# Nanobody variants against a GNAT family acetyltransferase

The target was a GNAT family acetyltransferase from Bacillota.

Target sequence: MSTMKVKITNTITENQKIAVAKLFYEAFTKKFSTLWLFAKNEAQAIAVLCECINYEKGLYAISENNILGFIGLETGDGLFVNFKFSTLTEVFGFLGATWRFIAYGIYRLLHNNRIDQEVHIDPIVVSIQARGMGVGTQLLNATIDFARSIDRKCLFLEVVDTNPEAQKLYKRIGFSVITVEDTRLFTSNAGFYKVIHMKKFLAI

Starting nanobody, numbered sequentially along the chain: QLQLVESGGGLVQAGGSMRLSCAASRNIKSFELGWHRQAPGKQRELVAKILFRLNEYADSVKGRFTISRDNTKNTVYLQMNSLKVEDTAVYYCAAWDLRSESDYWGQGTQVTVSS

Co-folded model of the target and the binder:
Amino acid sequence: MSTMKVKITNTITENQKIAVAKLFYEAFTKKFSTLWLFAKNEAQAIAVLCECINYEKGLYAISENNILGFIGLETGDGLFVNFKFSTLTEVFGFLGATWRFIAYGIYRLLHNNRIDQEVHIDPIVVSIQARGMGVGTQLLNATIDFARSIDRKCLFLEVVDTNPEAQKLYKRIGFSVITVEDTRLFTSNAGFYKVIHMKKFLAI
Amino acid sequence: QLQLVESGGGLVQAGGSMRLSCAASRNIKSFELGWHRQAPGKQRELVAKILFRLNEYADSVKGRFTISRDNTKNTVYLQMNSLKVEDTAVYYCAAWDLRSESDYWGQGTQVTVSS
């Protein structure tokens, strides 16, 4: 019988912040190298993430001081990850930072969906070692509790077409598919072709 | 094209403290910096590394050693407290360029801890 206890918290140590950044990169290596950051190597991505994650906007699943998973929460007062030009300059140099920042700025303008009654989940990550332990469900349940505590009426997330197990989890929790966006022109190099937009409406 | 020069080594009694410095020939802000050590007859091992404010330490030195850097002086430091005889080694400063992925090494400085 397992004695492992998982705690969901919004407060983590500096060493745990590094672990979150590493786990984030490991979960989305292709996206960080081909869409989000165009990182040449892991160290570039980790350096940016450690400085640019707003850790106060996340929930973290911890057991014995180890990060098992995390969830980024966006409620309209800022992003979970917000790339700073100064950090990009330090990691990529001035020219490399400039085009990455412009690309990021354009992405933000095109995806600026300010919705006062929603909580946007971006991202949700469970470590490979913790899969099958219900960590994803625990993170989502804690997010539901958080959303209710701030009077929000629904949860919103995106999942890629190549991740059917995540879709099954979200449906079990009560998320419904709202739209399916064909993104092939922009995302095929990252290994996916469609983005599935899902919402869970919370009972009043 | 990056040169690293260690200083601050020497002889110290067990339980004492010592601070190593590593001066770089140019700006080090975009580098992962570290200290390695090699005891006689042993393989070189990582002691500590720093990337921006991200610090990592070998288990054998956690709580006793602190890595830091001063980008305005192009210098990285290793503060060594509660020194043990087993900390006796040649300590090397190392730098890894995030952009070119090139490694750079200093010539090393001897640290000897006497009982």

All structures and binding effects here are computed predictions, not experimental findings.

## CDR1 and the target's Glu90

In the first trial, introducing Lys29Asn/Asn55Phe was predicted to leave binding about the same. The binder's Lys29 had formed a salt bridge with target Glu90, whereas the shorter, neutral Asn29 found no steady partner. Asn55 had only grazed target Asn15 and Ile18, and Phe55 made no lasting contact. The salt bridge seemed dispensable. The starting design remained the parent, meaning the best design so far and the base for the next trial.

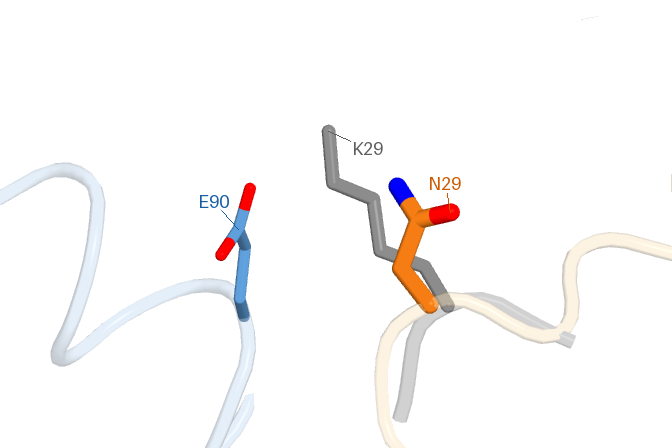
Lys29Asn beside target Glu90, with the old side chain in gray, the new one in orange and the target in blue. Each close-up shows one of several predicted models, with close polar atoms joined by dashes; some don't hold up in repeat predictions, and the text doesn't count them.

## CDR3 and its neighboring loops

The Phe52Met/Arg99His mutant looked like a large step backward in predicted binding. In the parent, Phe52 lay against target Ala47, Glu90 and Val91, while Arg99 hydrogen-bonded to target Lys40, Glu90 and Val91 and leaned on Phe92. The variant could not be placed reliably. Histidine may have lacked arginine's reach, though losing the ring at position 52 could also have mattered.

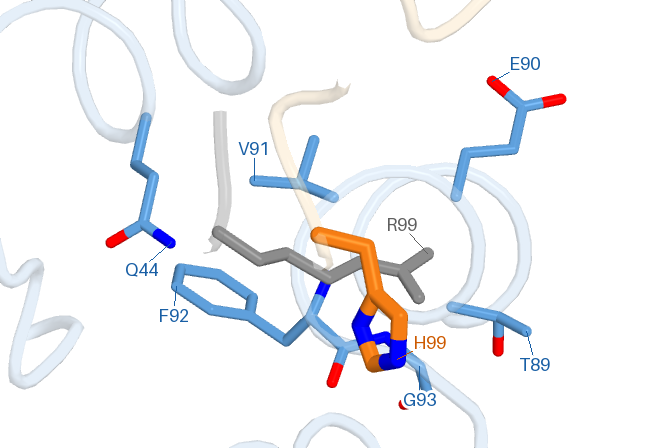
Arg99His with target Gln44 and the stretch from Thr89 to Gly93.

Trp96His/Glu101Tyr versus the parent gave a large predicted advantage to the parent. Trp96 had covered target Ala43, and Glu101 had hydrogen-bonded to target Asn41. Histidine offers less nonpolar surface than tryptophan, and tyrosine replaces a carboxylate with a bulky ring. Either could have disturbed this patch, but there was no dependable structure to show how.

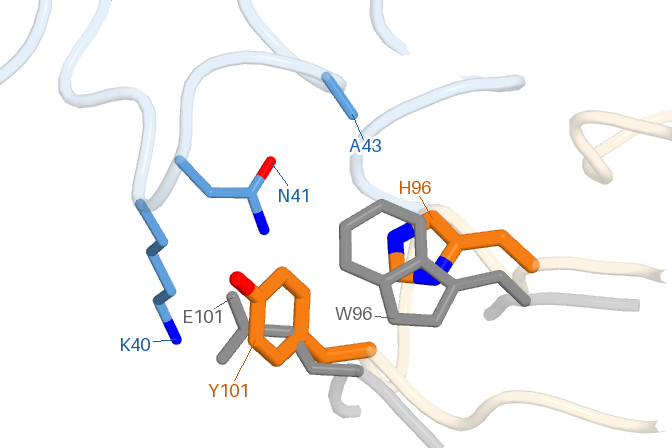
Trp96His/Glu101Tyr near target Lys40, Asn41 and Ala43.

Following Arg99Gln/Glu101Trp, the target was expected to be bound far more weakly than by the parent. Both original residues had made hydrogen bonds, Arg99 to target Lys40 and the backbone of Glu90 and Val91, and Glu101 to target Asn41. Where their replacements sat was uncertain. Disrupting both polar attachments plausibly left CDR3 poorly anchored.

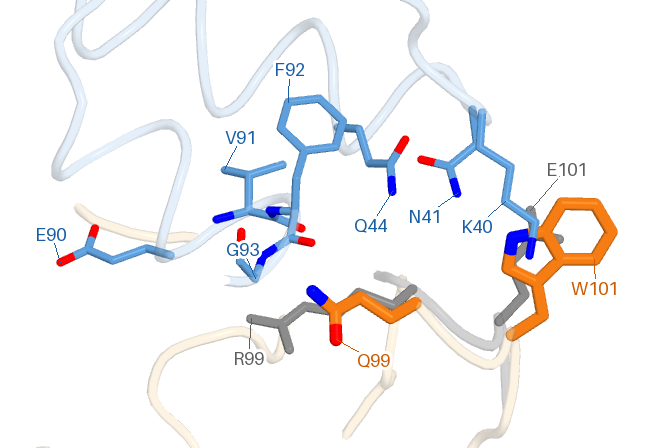
Arg99Gln/Glu101Trp laid onto the parent's pose, near target Lys40, Asn41, Glu90 and Phe92.

The Ser30Pro/Glu56Asp variant's predicted affinity was roughly maintained. Pro30 brushed target Glu90 as lightly as serine had. Asp56, one methylene shorter than glutamate, gave up the salt bridge to target Lys22, and the binder's Arg99 lost its hydrogen bond to the target's Glu90 backbone. Neither link appeared essential, but with nothing gained the parent was kept.

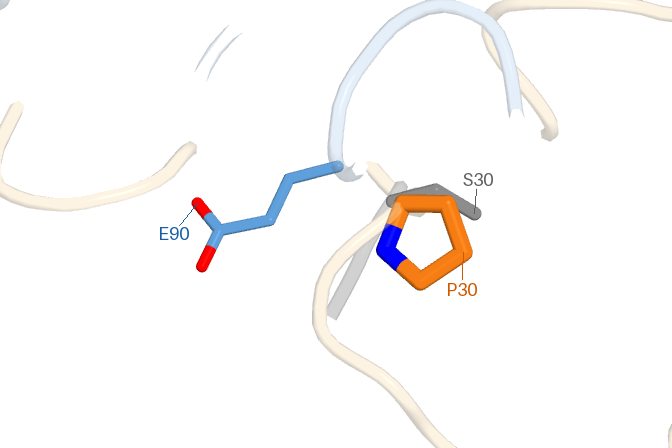
Ser30Pro next to target Glu90.

Introducing Arg53Tyr/Leu98Phe/Arg99Lys was predicted to lower binding sharply. Tyrosine could not reproduce Arg53's salt bridge with target Glu51. Phenylalanine added bulk where Leu98 had touched target Ala43, and lysine kept Arg99's charge without the guanidinium group that can donate several hydrogen bonds to a backbone. With three mutations and no trustworthy pose, the blame could not be divided.

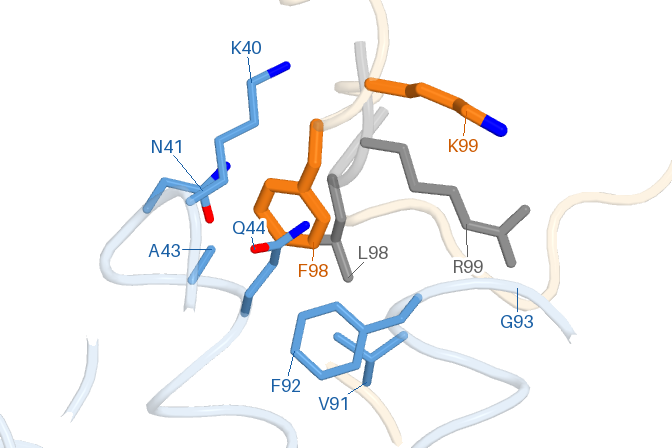
Leu98Phe/Arg99Lys laid onto the parent's pose, near target Asn41, Ala43, Gln44 and Val91.

## CDR2 along the target's helices

The Phe52Ile/Leu54Asn mutant looked like a step backward in modelled binding. Phe52 had rested on target Ala47, Glu90 and Val91, and Leu54 on target Ile18 and Cys50. The new contacts could not be established, but a smaller side chain at 52 and a polar amide at 54 probably covered this largely nonpolar surface less well.

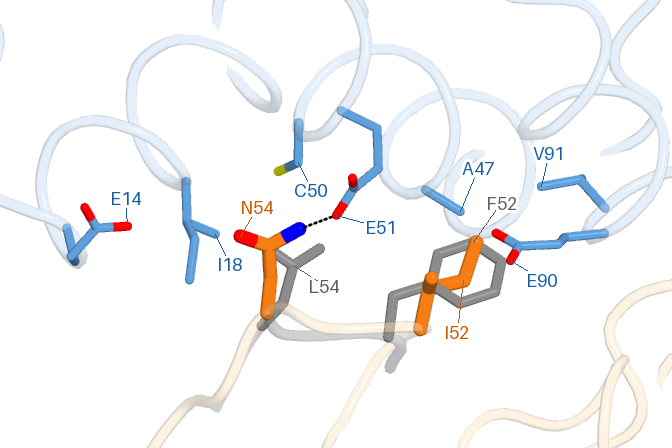
Phe52Ile/Leu54Asn among target Ile18, Ala47, Cys50, Glu90 and Val91.

Leu51Val/Glu56Tyr/Trp96Phe versus the parent gave a large predicted advantage to the variant. Val51 kept leucine's contact with target Ala47 and added Cys50. Tyr56 traded the salt bridge with target Lys22 for packing against Asn15, while Phe96 covered target Ala43 as tryptophan had. Nearby, the binder's Phe52 reached target Thr87, and its Arg53 gained packing and a backbone hydrogen bond with target Glu51.

The smaller side chains at 51 and 96 may have let the nanobody settle closer, although no mutation was tested alone. All three were carried into the new parent.

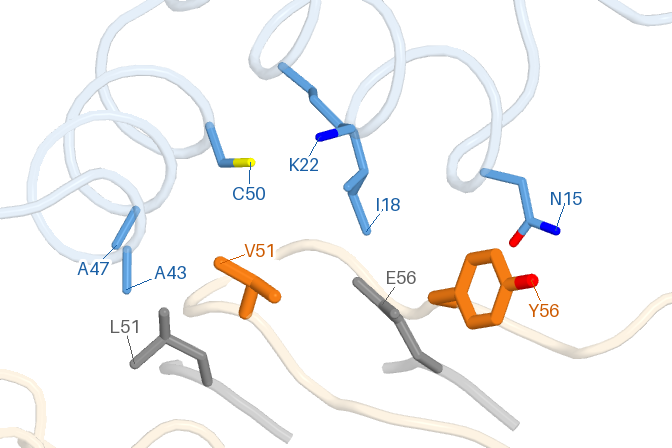
Leu51Val/Glu56Tyr with target Asn15, Ile18, Lys22, Ala47 and Cys50.

Following Tyr56Lys/Tyr57Ala, binding was computed to be far weaker than the parent's. Lys56 still touched target Asn15, and Ala57 kept the backbone hydrogen bond to it, though the binder's Arg53 lost its backbone hydrogen bond to target Glu51. Two aromatic rings had gone, but the contacts did little to explain so large a drop.

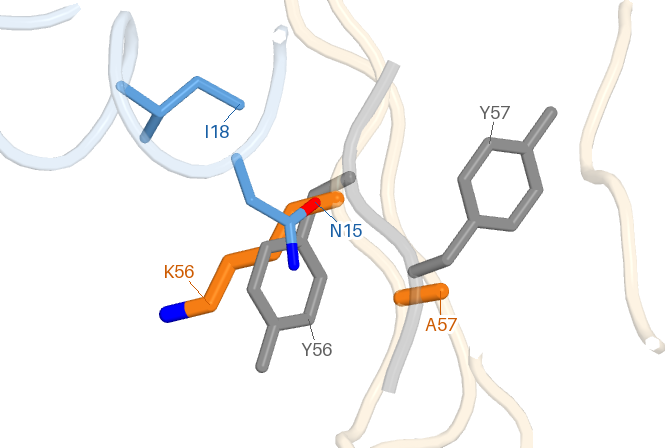
Tyr56Lys/Tyr57Ala beside target Asn15 and Ile18.

The Ser30Asp/Arg53Thr variant's predicted affinity decreased steeply, and its placement was uncertain. Arg53 had held target Glu51 through packing, a backbone hydrogen bond and a salt bridge, despite lying near the target's positive Lys84. Short, neutral threonine could not supply that bridge. Asp30 also put a negative charge where serine had skimmed target Glu90, so repulsion may have contributed.

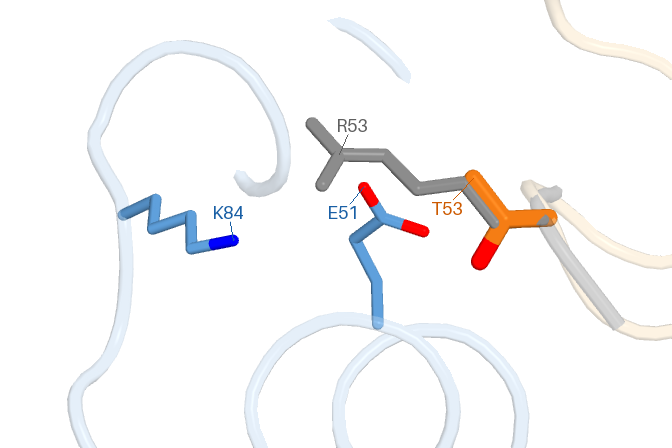
Arg53Thr laid onto the parent's pose, with target Glu51 and Lys84.

## The face shared by CDR2 and CDR3

Introducing Leu54Tyr/Glu101Asp was predicted to lower binding. Tyr54 met the same target residues as leucine: Glu14, Lys17, Ile18, Cys50 and Tyr55. Asp101, apparently too short, lost the hydrogen bond to target Asn41. Packing shifted elsewhere too, as Val51 exchanged target Ala47 for Ile18, Phe52 left target Thr87, and Leu98 gained target Gln44. Either the missing bond or the extra bulk at 54 could have been responsible.

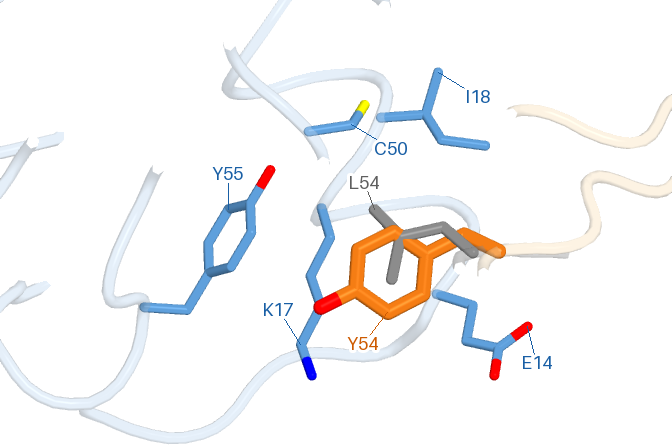
Leu54Tyr among target Glu14, Lys17, Ile18, Cys50 and Tyr55.

The Tyr57Val/Leu98Phe mutant looked like an improvement in predicted binding and became the parent. Val57 preserved the backbone hydrogen bond to target Asn15. Phe98 retained leucine's contacts with target Ala43, Gln44 and Ala47 and extended to Val91. A ring spanning nonpolar residues on two helices was a plausible source of the gain. Leu98Phe had fared badly alongside Arg53Tyr/Arg99Lys in an earlier parent, which now cast more suspicion on those companions.

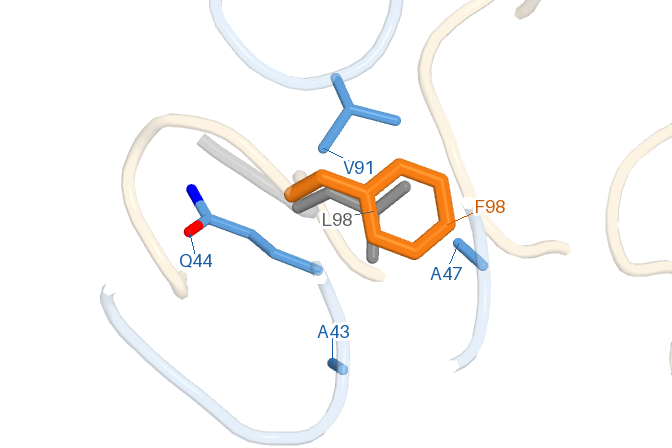
Leu98Phe with target Ala43, Gln44, Ala47 and Val91.

Leu54Val/Phe96Trp versus the parent came out heavily in the parent's favor for predicted binding. Val54 still touched target Lys17, Ile18 and Cys50 but no longer reached Glu14 or Tyr55. Trp96 kept target Ala43 and added Asn41. Meanwhile, the binder's Val51 lost target Cys50, and its Arg53 lost hydrogen bonds to target Cys50 and Glu51. This partly undid the contacts that had arrived with Phe96, consistent with tryptophan holding the surfaces apart, though the shorter Val54 could also explain the loss.

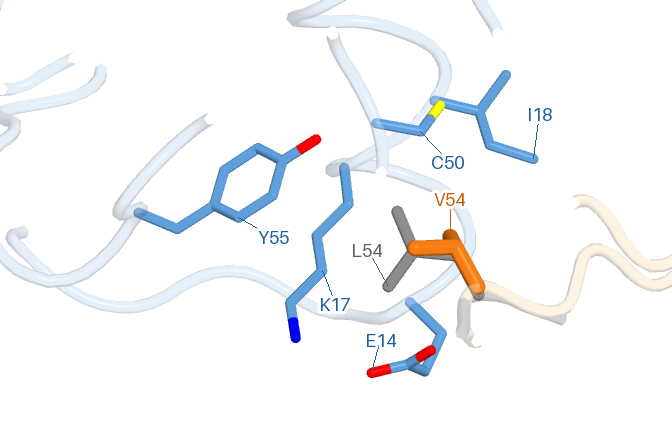
Leu54Val with target Glu14, Lys17, Ile18, Cys50 and Tyr55.

Following Phe52Arg/Phe98Tyr, the target was expected to be bound better than by the parent. Arg52 gave up phenylalanine's contacts with target Thr87 and Val91, but still lay along Ala47, Glu51 and Glu90 and formed salt bridges with both glutamates. Arginine's long stem and charged tip seemed to suit this mixed surface.

Tyr98 kept the earlier ring's contacts and added packing against target Gln44. Val51 gained target Ile18, while Arg53 lost backbone-mediated hydrogen bonds with target Cys50 and Glu51. Both mutations were carried forward, their separate contributions unknown.

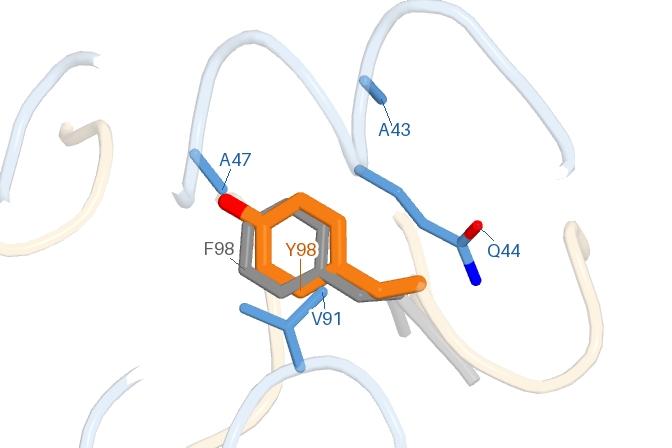
Phe98Tyr beside target Ala43, Gln44, Ala47 and Val91.

## The CDR2 backbone at target Glu14 and Asn15

The Asn55His/Val57Ala variant's computed affinity was about level with the parent's, and the parent stayed. Both positions kept their backbone hydrogen bonds, 55 to target Glu14 and 57 to target Asn15. An extra hydrogen bond from His55 to Glu14 brought no evident benefit. Because alanine was tolerated at 57 here, Lys56 became the likelier cause of the earlier Tyr56Lys/Tyr57Ala loss.

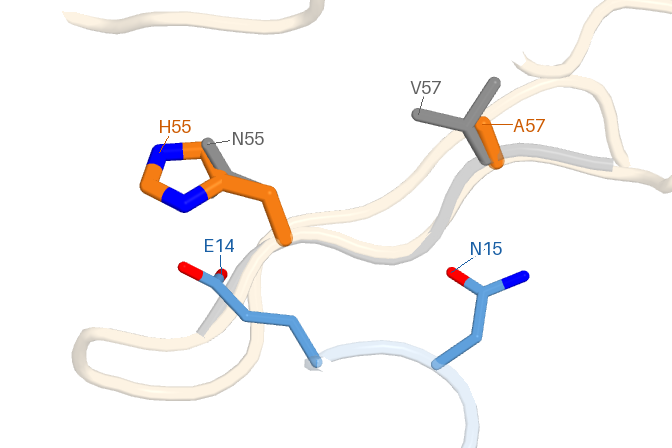
Asn55His/Val57Ala alongside target Glu14 and Asn15.

## The CDR3 tip and the target's Ala43 and Ala47

Introducing Tyr98Ile/Arg99Thr was predicted to lower binding greatly. Ile98 touched target Ala43 and Gln44 but missed Ala47 and Val91, and its backbone hydrogen bond moved from Gln44 to Asn41. In this parent, Arg99 had bonded to the backbone of target Thr89 and lain across Phe92 and Gly93, whereas Thr99 made only a backbone hydrogen bond to target Lys40. Val51 also lost target Cys50. The shorter side chains apparently could not span the site.

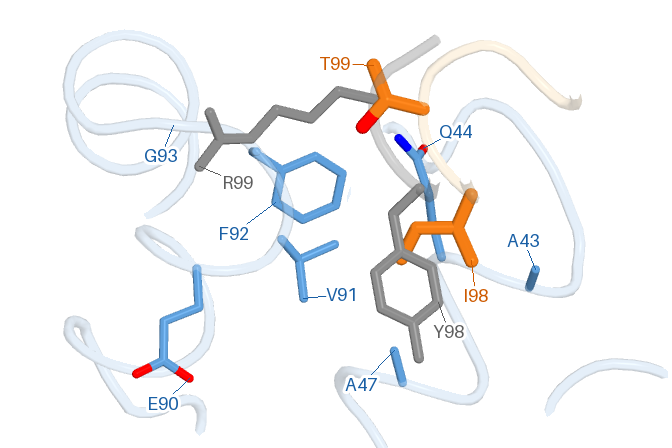
Tyr98Ile/Arg99Thr with target Ala43, Gln44, Ala47, Val91, Phe92 and Gly93.

The Arg52Tyr/Phe96Arg/Tyr98Arg mutant looked like a major step backward in predicted binding, and no convincing pose emerged. Tyr52 could not replace the salt bridges to target Glu51 and Glu90. The two new arginines put charge where rings had covered target Ala43, Ala47 and Val91, probably a poor match for those nonpolar side chains.

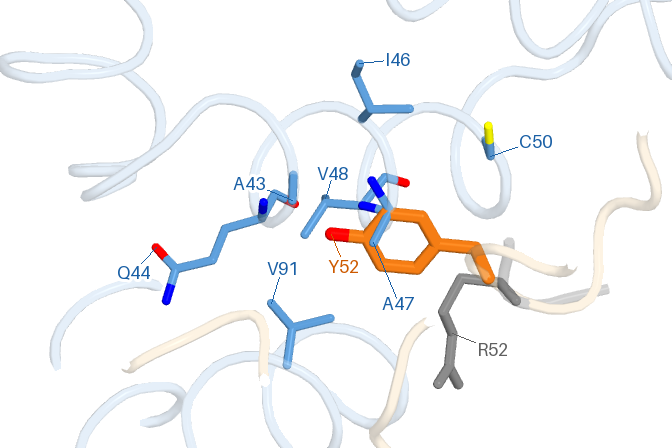
Arg52Tyr laid onto the parent's pose, near target Ala43, Ala47, Cys50 and Val91.

## The whole interface

The best design carried Leu51Val/Phe52Arg/Glu56Tyr/Tyr57Val/Trp96Phe/Leu98Tyr. It was predicted to bind far better than the start, with a confidently modelled interface.

Final sequence: QLQLVESGGGLVQAGGSMRLSCAASRNIKSFELGWHRQAPGKQRELVAKIVRRLNYVADSVKGRFTISRDNTKNTVYLQMNSLKVEDTAVYYCAAFDYRSESDYWGQGTQVTVSS

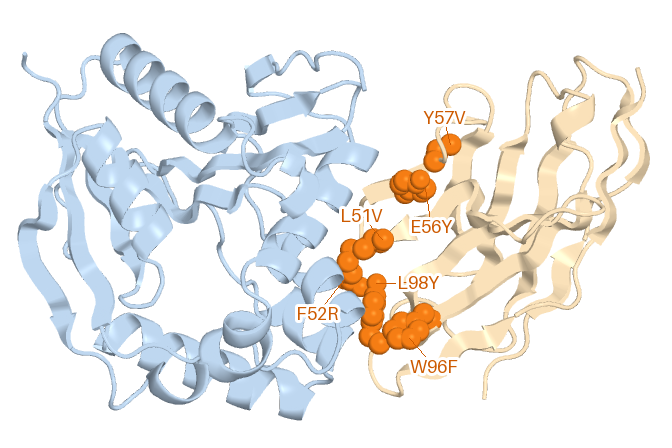
The final complex, with the target in pale blue, the binder in pale orange and the side chains that differ from the start as orange spheres.

The predictions favored an interface carried by CDR2 and CDR3, although each preference was inferred from mutations made in groups. In CDR2, they favored a compact Val51 against target Ile18, Ala47 and Cys50, leucine at 54, and an aromatic Tyr56 against target Asn15. Arginine suited position 52, between target Glu51 and Glu90, and position 53, beside Glu51. Positions 55 and 57 bonded through their backbones and tolerated some variety, as did 29 and 30 in CDR1.

In CDR3, the predictions favored phenylalanine at 96 over target Ala43, an aromatic ring at 98 reaching target Val91, arginine at 99 extending to the stretch from target Thr89 to Gly93, and glutamate at 101 for target Asn41. They argued against combinations that replaced Arg53, Leu54, Arg99 or Glu101, put lysine at 56 or tryptophan back at 96, or placed charged side chains over the target's two alanines.